Redesigning an antibody against a Porphyromonas DUF4286 domain-containing protein

Target sequence: MDKYIYNITFHVSKAVSKEVLEYIKTSLIPIWNGYSHWDTPRLMRVHTPQEDVEAFALQYEVKSIDRLSEFNEHTDKALLLLLDAYPQKVMPFSVLMQEEVWDA

Starting antibody Fv (VH and VL, each numbered sequentially): VH: EVQLQESGPGLVKPSQSLSLTCTVTGYSITGPYLWNWLRQLPGNKLEWMGYISRNEITDYNPSLKRRISITRDTSKNQFFLQLNSVTTEDTATYYCARQDMLKGYAMDYWGQGTSVTVSS VL: DIQMTQTTSSLSASLGDRVTISCRASQDISGFLNWYQQKPDGTVKLLIYYASKLQSGVPSRFSGSGSGTDYSLTISNLDQDDIATYFCQQSLSFLPTFGGGTKLEIK

Co-folded model of the target and the binder:
Amino acid sequence: MDKYIYNITFHVSKAVSKEVLEYIKTSLIPIWNGYSHWDTPRLMRVHTPQEDVEAFALQYEVKSIDRLSEFNEHTDKALLLLLDAYPQKVMPFSVLMQEEVWDA
Amino acid sequence: EVQLQESGPGLVKPSQSLSLTCTVTGYSITGPYLWNWLRQLPGNKLEWMGYISRNEITDYNPSLKRRISITRDTSKNQFFLQLNSVTTEDTATYYCARQDMLKGYAMDYWGQGTSVTVSS
Amino acid sequence: DIQMTQTTSSLSASLGDRVTISCRASQDISGFLNWYQQKPDGTVKLLIYYASKLQSGVPSRFSGSGSGTDYSLTISNLDQDDIATYFCQQSLSFLPTFGGGTKLEIK
């Protein structure tokens, strides 16, 4: 049961967080849904102690990582559209995760 | 290979303006990066001064924002620092740097630095 | 403003040693921390971004770790080329700030 999750967390200045969240919902997600063999994503608010910052996590289940460089190129291109609109107000961090299974 | 090189006068008198040029080779300044000025004050004190984006959006350190201007010339692949009304406290080594928004806003390429003394 | 503190301003070590350089933020920076190497001639290179990701072309004997407010740069198998001052820098806020640097000397 190997499952890959692409997770990207956005730390966003509170001054623009409503606009950025709306951009993620209406622009970024539709673009990424069109690129990938991904399922419908989860979008979550991340509770964080930092002042003046809000955090959001976007997770996709990824069916295949065979072409990782092509995958990274597509995700980077869409991220740059967001970052260009809000320079130094949106701090993304992405990681590719693989589910670990265990017997309790 | 991306290279950045600072140039400008090494000596400036108090109350005058400091003007520096960063010349970029091996990459266009219209690429999707932020183009930064920083300085190293005495005692290893690195201070971010400001940036200009490919869309000419600027942002400046609040401590400098009344005196600083960052501009660019895409035909020469250069960007510029102007710091007005300098004092001896502006004596520093000045750096230009490229900031990569996809690497957590890390500054992935720096110029060699240029020493500027503000003195009578 | 987020203040970055490197309490050790200098240290000496021998070739082949393993050293750890510490950096503390005045508030949680969620891993948005970068490490830079400044050589004696003043040239600066990025070593680590996002607290633990190695910049392309940087030897694997450099590594970064930490979370929250506490971060470390580890240099294994010290080489003569590692004589430098090492700076941490936070990138969470729109006002980037740097630590005061840690100068490394090889005896």

The structures and effects described here come from computation, so they are plausible predictions that no measurement has verified.

1. Is VH Asn55→Arg with VL Ser91→Thr an improvement over the starting design? Prediction: yes, an improvement, and both replacements are kept. In CDR-H2, Asn55 only grazes target Asp84, whereas the longer, positive Arg55 forms a salt bridge with it and rests against Ala85 on the same helix. In CDR-L3, Ser91 brushes target Met91, while Thr91 hydrogen-bonds through its backbone to target Gln88. Either replacement could account for the gain.

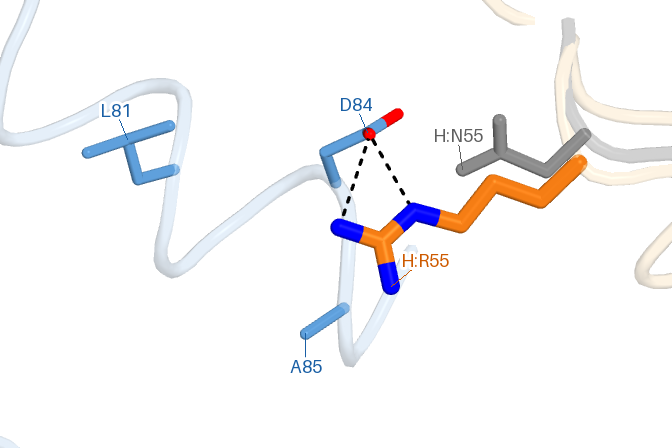
VH Asn55→Arg beside target Leu81, Asp84 and Ala85, with the old side chain gray, the new one orange and the target blue. The close-ups each come from a single predicted structure, whose polar contacts are dashed; the text follows the consensus of the predictions, so the two can differ.

2. Could you tell me whether VH Tyr51→His with VH Leu102→Asp improves predicted affinity? Prediction: no, it drops sharply, and no reliable pose emerges. Tyr51 lies against target Pro87 and Gln88 and bonds to the Pro87 backbone. Leu102, in CDR-H3, touches target Asp76, Leu79 and Leu80. A carboxylate beside an acid and two leucines seems a poor match, though His51 may also contribute.

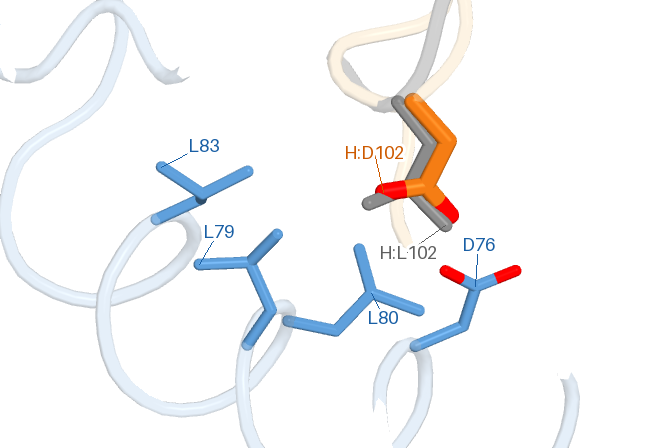
VH Leu102→Asp overlaid on the earlier pose, near target Asp76, Leu79, Leu80 and Leu83.

3. How does VH Tyr105→Phe fare against the running best? Prediction: it fares far worse, with no dependable pose. Tyr105, in CDR-H3, nestles against target Gln88, Val90 and Met91 and hydrogen-bonds to the backbones of the first two. Phenylalanine keeps the ring and lacks only the hydroxyl, which suggests those bonds matter greatly.

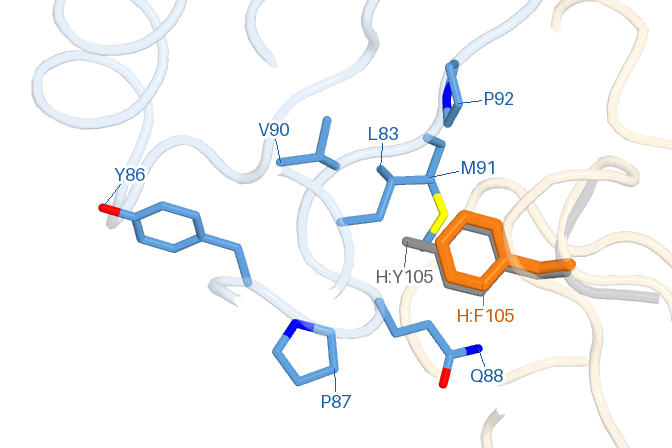
VH Tyr105→Phe among target Gln88, Val90, Met91 and their neighbors.

4. Is VH Tyr105→Arg an improvement over the running best? Prediction: no, a large step backward, again without a trustworthy pose. Arginine can donate hydrogen bonds, but a flexible, charged chain probably cannot reproduce the way tyrosine both covers target Met91 and reaches the backbone.

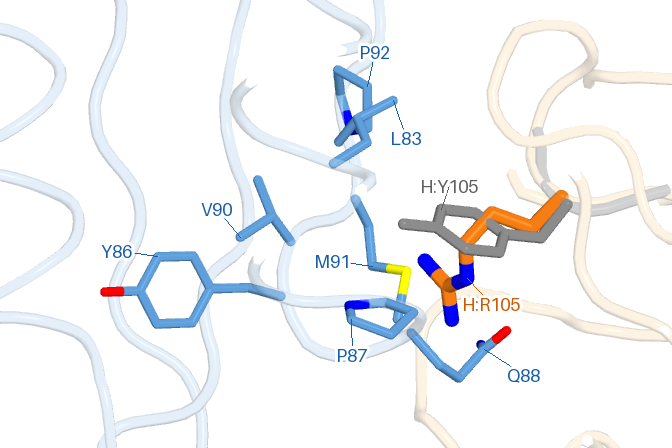
VH Tyr105→Arg overlaid on the earlier pose, near target Gln88, Val90 and Met91.

5. Does VH Tyr51→Ala with VH Ser53→Asn improve predicted affinity? Prediction: yes, it improves, and this pair joins the running best. Ala51 gives up tyrosine's hold on target Pro87 and Gln88. Ser53 only skims Pro87, but Asn53 hydrogen-bonds to the target Asp84 backbone. VH Leu34, Trp48 and Asp59 now meet Gln88, perhaps using the vacated space, although VH Tyr105 loses its bond to that residue. Tyr51 appears dispensable, at least alongside Asn53.

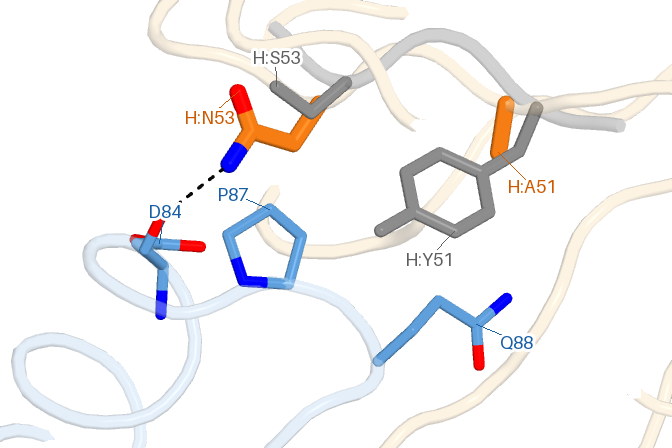
VH Tyr51→Ala and Ser53→Asn beside target Asp84, Pro87 and Gln88.

6. How does VH Asn53→Ser with VL Thr91→Ser compare with the running best? Prediction: it fares worse. Ser53 touches target Pro87 but lacks asparagine's bond to the Asp84 backbone, and VH Trp48 loses contact with target Gln88. Either residue at VL 91 only brushes target Met91. The missing bond is the likelier cause, though the replacements are not tested separately.

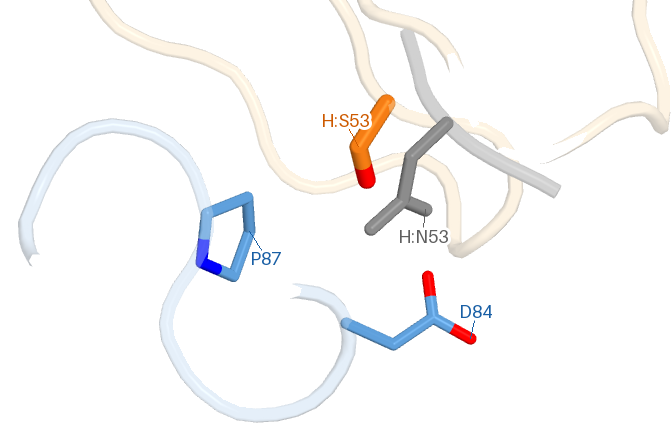
VH Asn53→Ser beside target Asp84 and Pro87.

7. Is VH Leu34→Trp with VL Ser30→Arg an improvement? Prediction: no, a major setback, with no convincing pose. Leu34, in CDR-H1, sits against target Gln88, and Ser30, in CDR-L1, hydrogen-bonds to target Gln50. Both replacements add considerable bulk, so either may crowd the interface.

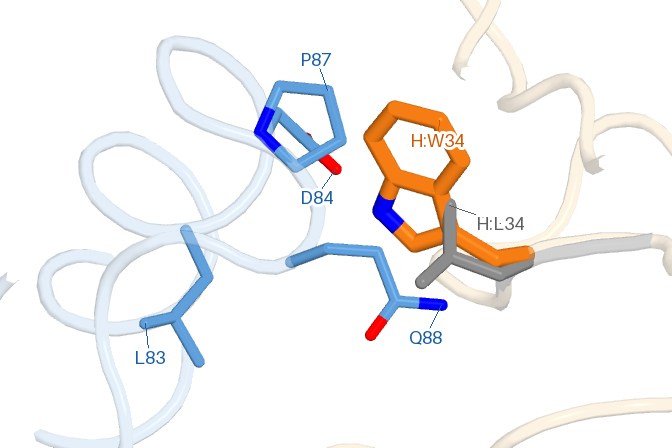
VH Leu34→Trp overlaid on the earlier pose, near target Leu83, Asp84, Pro87 and Gln88.

8. Can you say whether VH Asp59→Glu improves predicted affinity? Prediction: yes, it rises, and Glu59 is carried forward. Asp59, in CDR-H2, contacts only target Gln88. Glutamate also touches Pro87 and forms a salt bridge with Lys89 in the same target loop. One extra methylene apparently brings the same charge within reach of a partner.

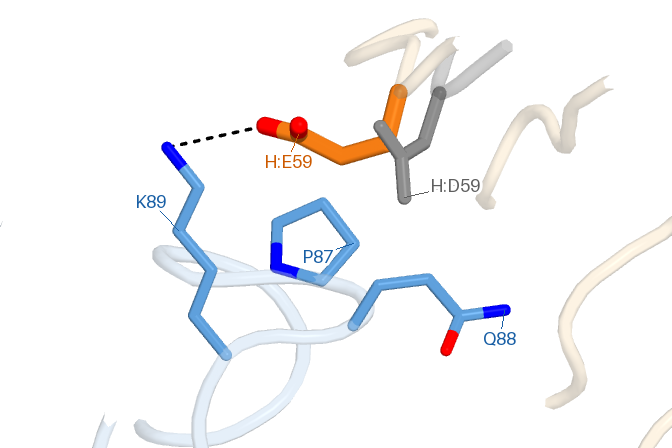
VH Asp59→Glu beside target Pro87, Gln88 and Lys89.

9. How does VH Ile57→Pro with VL Tyr50→Asp fare? Prediction: it fares much worse than the running best. Ile57 rests on target Pro87, while Pro57 makes no lasting contact. In CDR-L2, Asp50 still touches target Phe93 but loses tyrosine's bond to the target Pro92 backbone. VH Asn53 also loses its bond to target Asp84. Proline may distort CDR-H2, and aspartate is probably a poor neighbor for an aromatic ring.

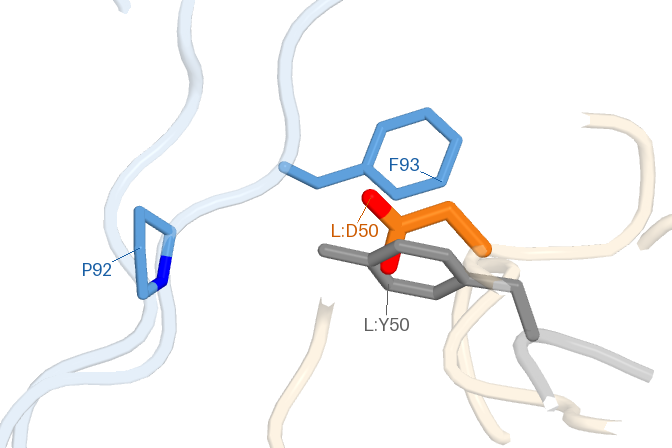
VL Tyr50→Asp beside target Pro92 and Phe93.

10. Is VH Leu102→Gly with VL Tyr50→Leu an improvement over the running best? Prediction: no, it falls far behind and yields no reliable pose. Glycine has no side chain to cover target Leu79 and Leu80, and leucine has no hydroxyl to offer the target Pro92 backbone. Either loss could be responsible.

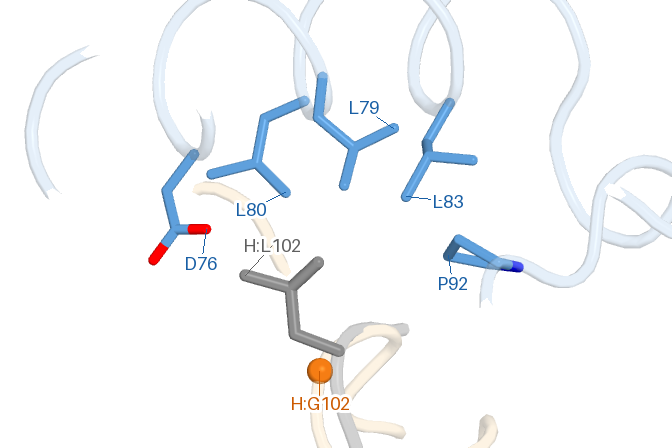
VH Leu102→Gly overlaid on the earlier pose, near target Asp76, Leu79, Leu80, Leu83 and Pro92.

11. Would VH Gln99→Ala improve predicted affinity? Prediction: yes, it improves, and Ala99 enters the running best. Gln99, in CDR-H3, hydrogen-bonds to target Gln88. Alanine makes no steady target contact, and VH Leu34 also loses its contact with Gln88. The contacts do not explain this gain.

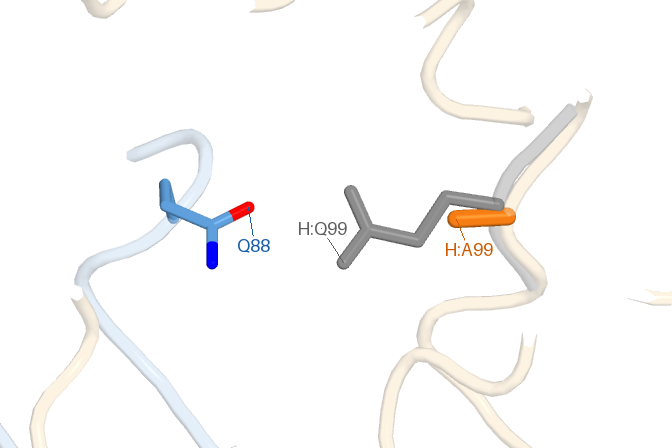
VH Gln99→Ala beside target Gln88.

12. How does VH Ile57→Val with VH Glu59→Ile stand against the running best? Prediction: it fares far worse, and no dependable pose is found. Valine shortens the side chain resting on target Pro87, and isoleucine cannot make glutamate's salt bridge with target Lys89. Losing the charge seems the more drastic change, but neither replacement is tried alone.

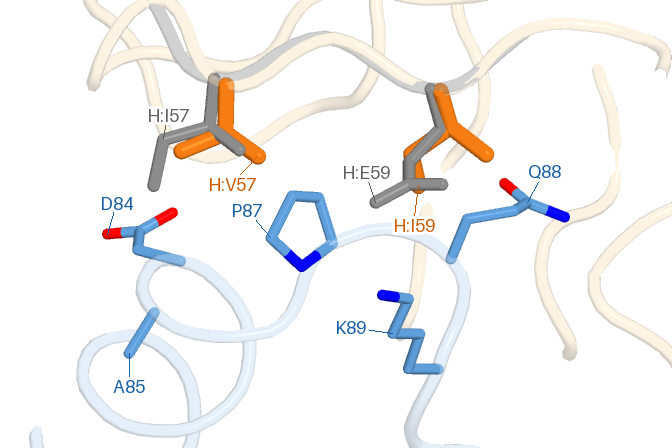
VH Ile57→Val and Glu59→Ile overlaid on the earlier pose, near target Pro87, Gln88 and Lys89.

13. Is VH Tyr105→Arg with VL Ser30→Tyr an improvement? Prediction: no, a long step backward. Arg105 bonds to target Gln88 and touches Met91, but abandons tyrosine's packing and backbone bond at Val90. Tyr30 trades serine's hydrogen bond to target Gln50 for packing against His11, Thr48 and Gln50. Round 4 suggests that Arg105 could explain the drop by itself.

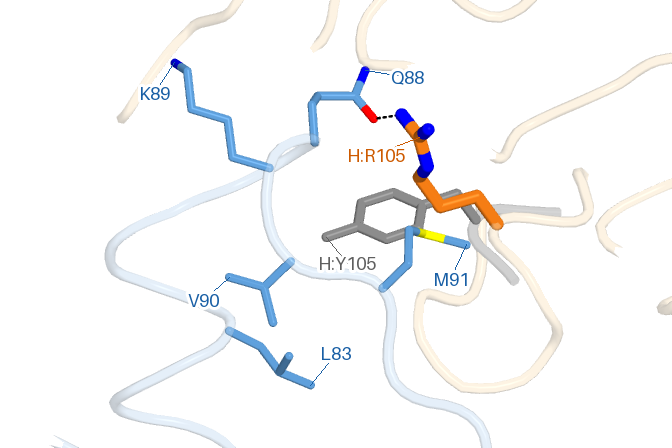
VH Tyr105→Arg among target Leu83, Gln88, Lys89, Val90 and Met91.

14. Could you tell me whether VH Leu34→Gln improves predicted affinity? Prediction: no, it holds about steady, so the running best keeps leucine. Leu34 by now only grazes target Pro87 and Gln88, whereas glutamine presses against Gln88 and hydrogen-bonds to it. Meanwhile VH Asn53 stops packing against target Pro87, and VH Tyr105 against target Val90. The gains and losses may cancel.

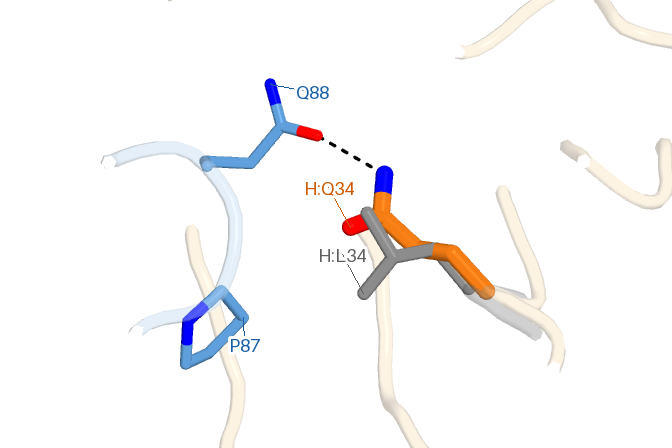
VH Leu34→Gln beside target Pro87 and Gln88.

15. How does VH Ala51→Val with VL Leu92→Ile fare against the running best? Prediction: it fares better, and both replacements stay. Val51 just reaches target Gln88, where alanine has no steady contact. In CDR-L3, Ile92 meets target His11 and Gln50, as leucine does. Elsewhere, VH Ile57 gains target Ala85, and VH Leu102 shifts from target Asp76 and Leu79 toward Glu73 and His74. The branched side chains may subtly adjust the fit, but the contacts single out neither.

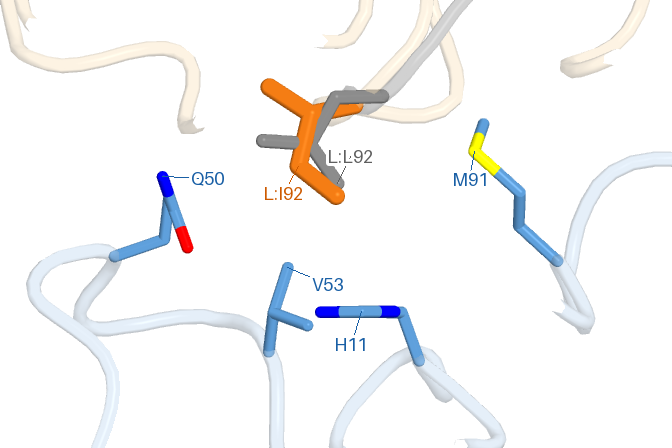
VL Leu92→Ile beside target His11, Gln50, Val53 and Met91.

The round 15 design is the best overall and is predicted to be far better than the start. It carries VH Val51, Asn53, Arg55, Glu59 and Ala99, plus VL Thr91 and Ile92.

Final sequence: VH: EVQLQESGPGLVKPSQSLSLTCTVTGYSITGPYLWNWLRQLPGNKLEWMGVINRREITEYNPSLKRRISITRDTSKNQFFLQLNSVTTEDTATYYCARADMLKGYAMDYWGQGTSVTVSS VL: DIQMTQTTSSLSASLGDRVTISCRASQDISGFLNWYQQKPDGTVKLLIYYASKLQSGVPSRFSGSGSGTDYSLTISNLDQDDIATYFCQQTISFLPTFGGGTKLEIK

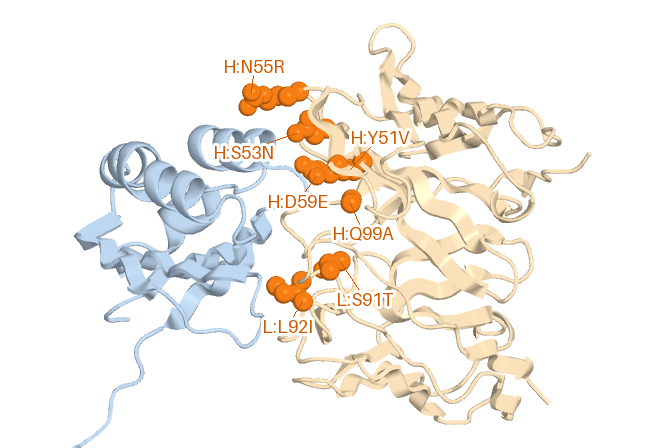
The final complex, with the target pale blue, the antibody pale orange and side chains that differ from the start as orange spheres.

So what does this target want? The predictions favor tyrosines that combine packing with hydrogen bonds to its backbone. The clearest case is VH Tyr105 at target Gln88, Val90 and Met91, with less direct support for VL Tyr50 at target Pro92 and Phe93. They also favor matched polar groups in CDR-H2: VH Arg54 and Arg55 around target Asp84, VH Asn53 at its backbone, and VH Glu59 reaching target Lys89.

Hydrophobic side chains complete the modelled interface. VH Ile57 covers target Pro87, VH Met101 and Leu102 meet target Leu83, and VL Phe32, Ile92 and Phe94 lie along the target's strands. Small nonpolar residues suit VH 51 and 99.

The predictions argue most clearly against phenylalanine or arginine at VH 105. Paired replacements also suggest avoiding aspartate or glycine at VH 102, giving up VH Ile57, VH Glu59 or VL Tyr50, and adding bulk at VH 34 or VL 30. An extra hydrogen bond to target Gln88 is no guarantee of a better design.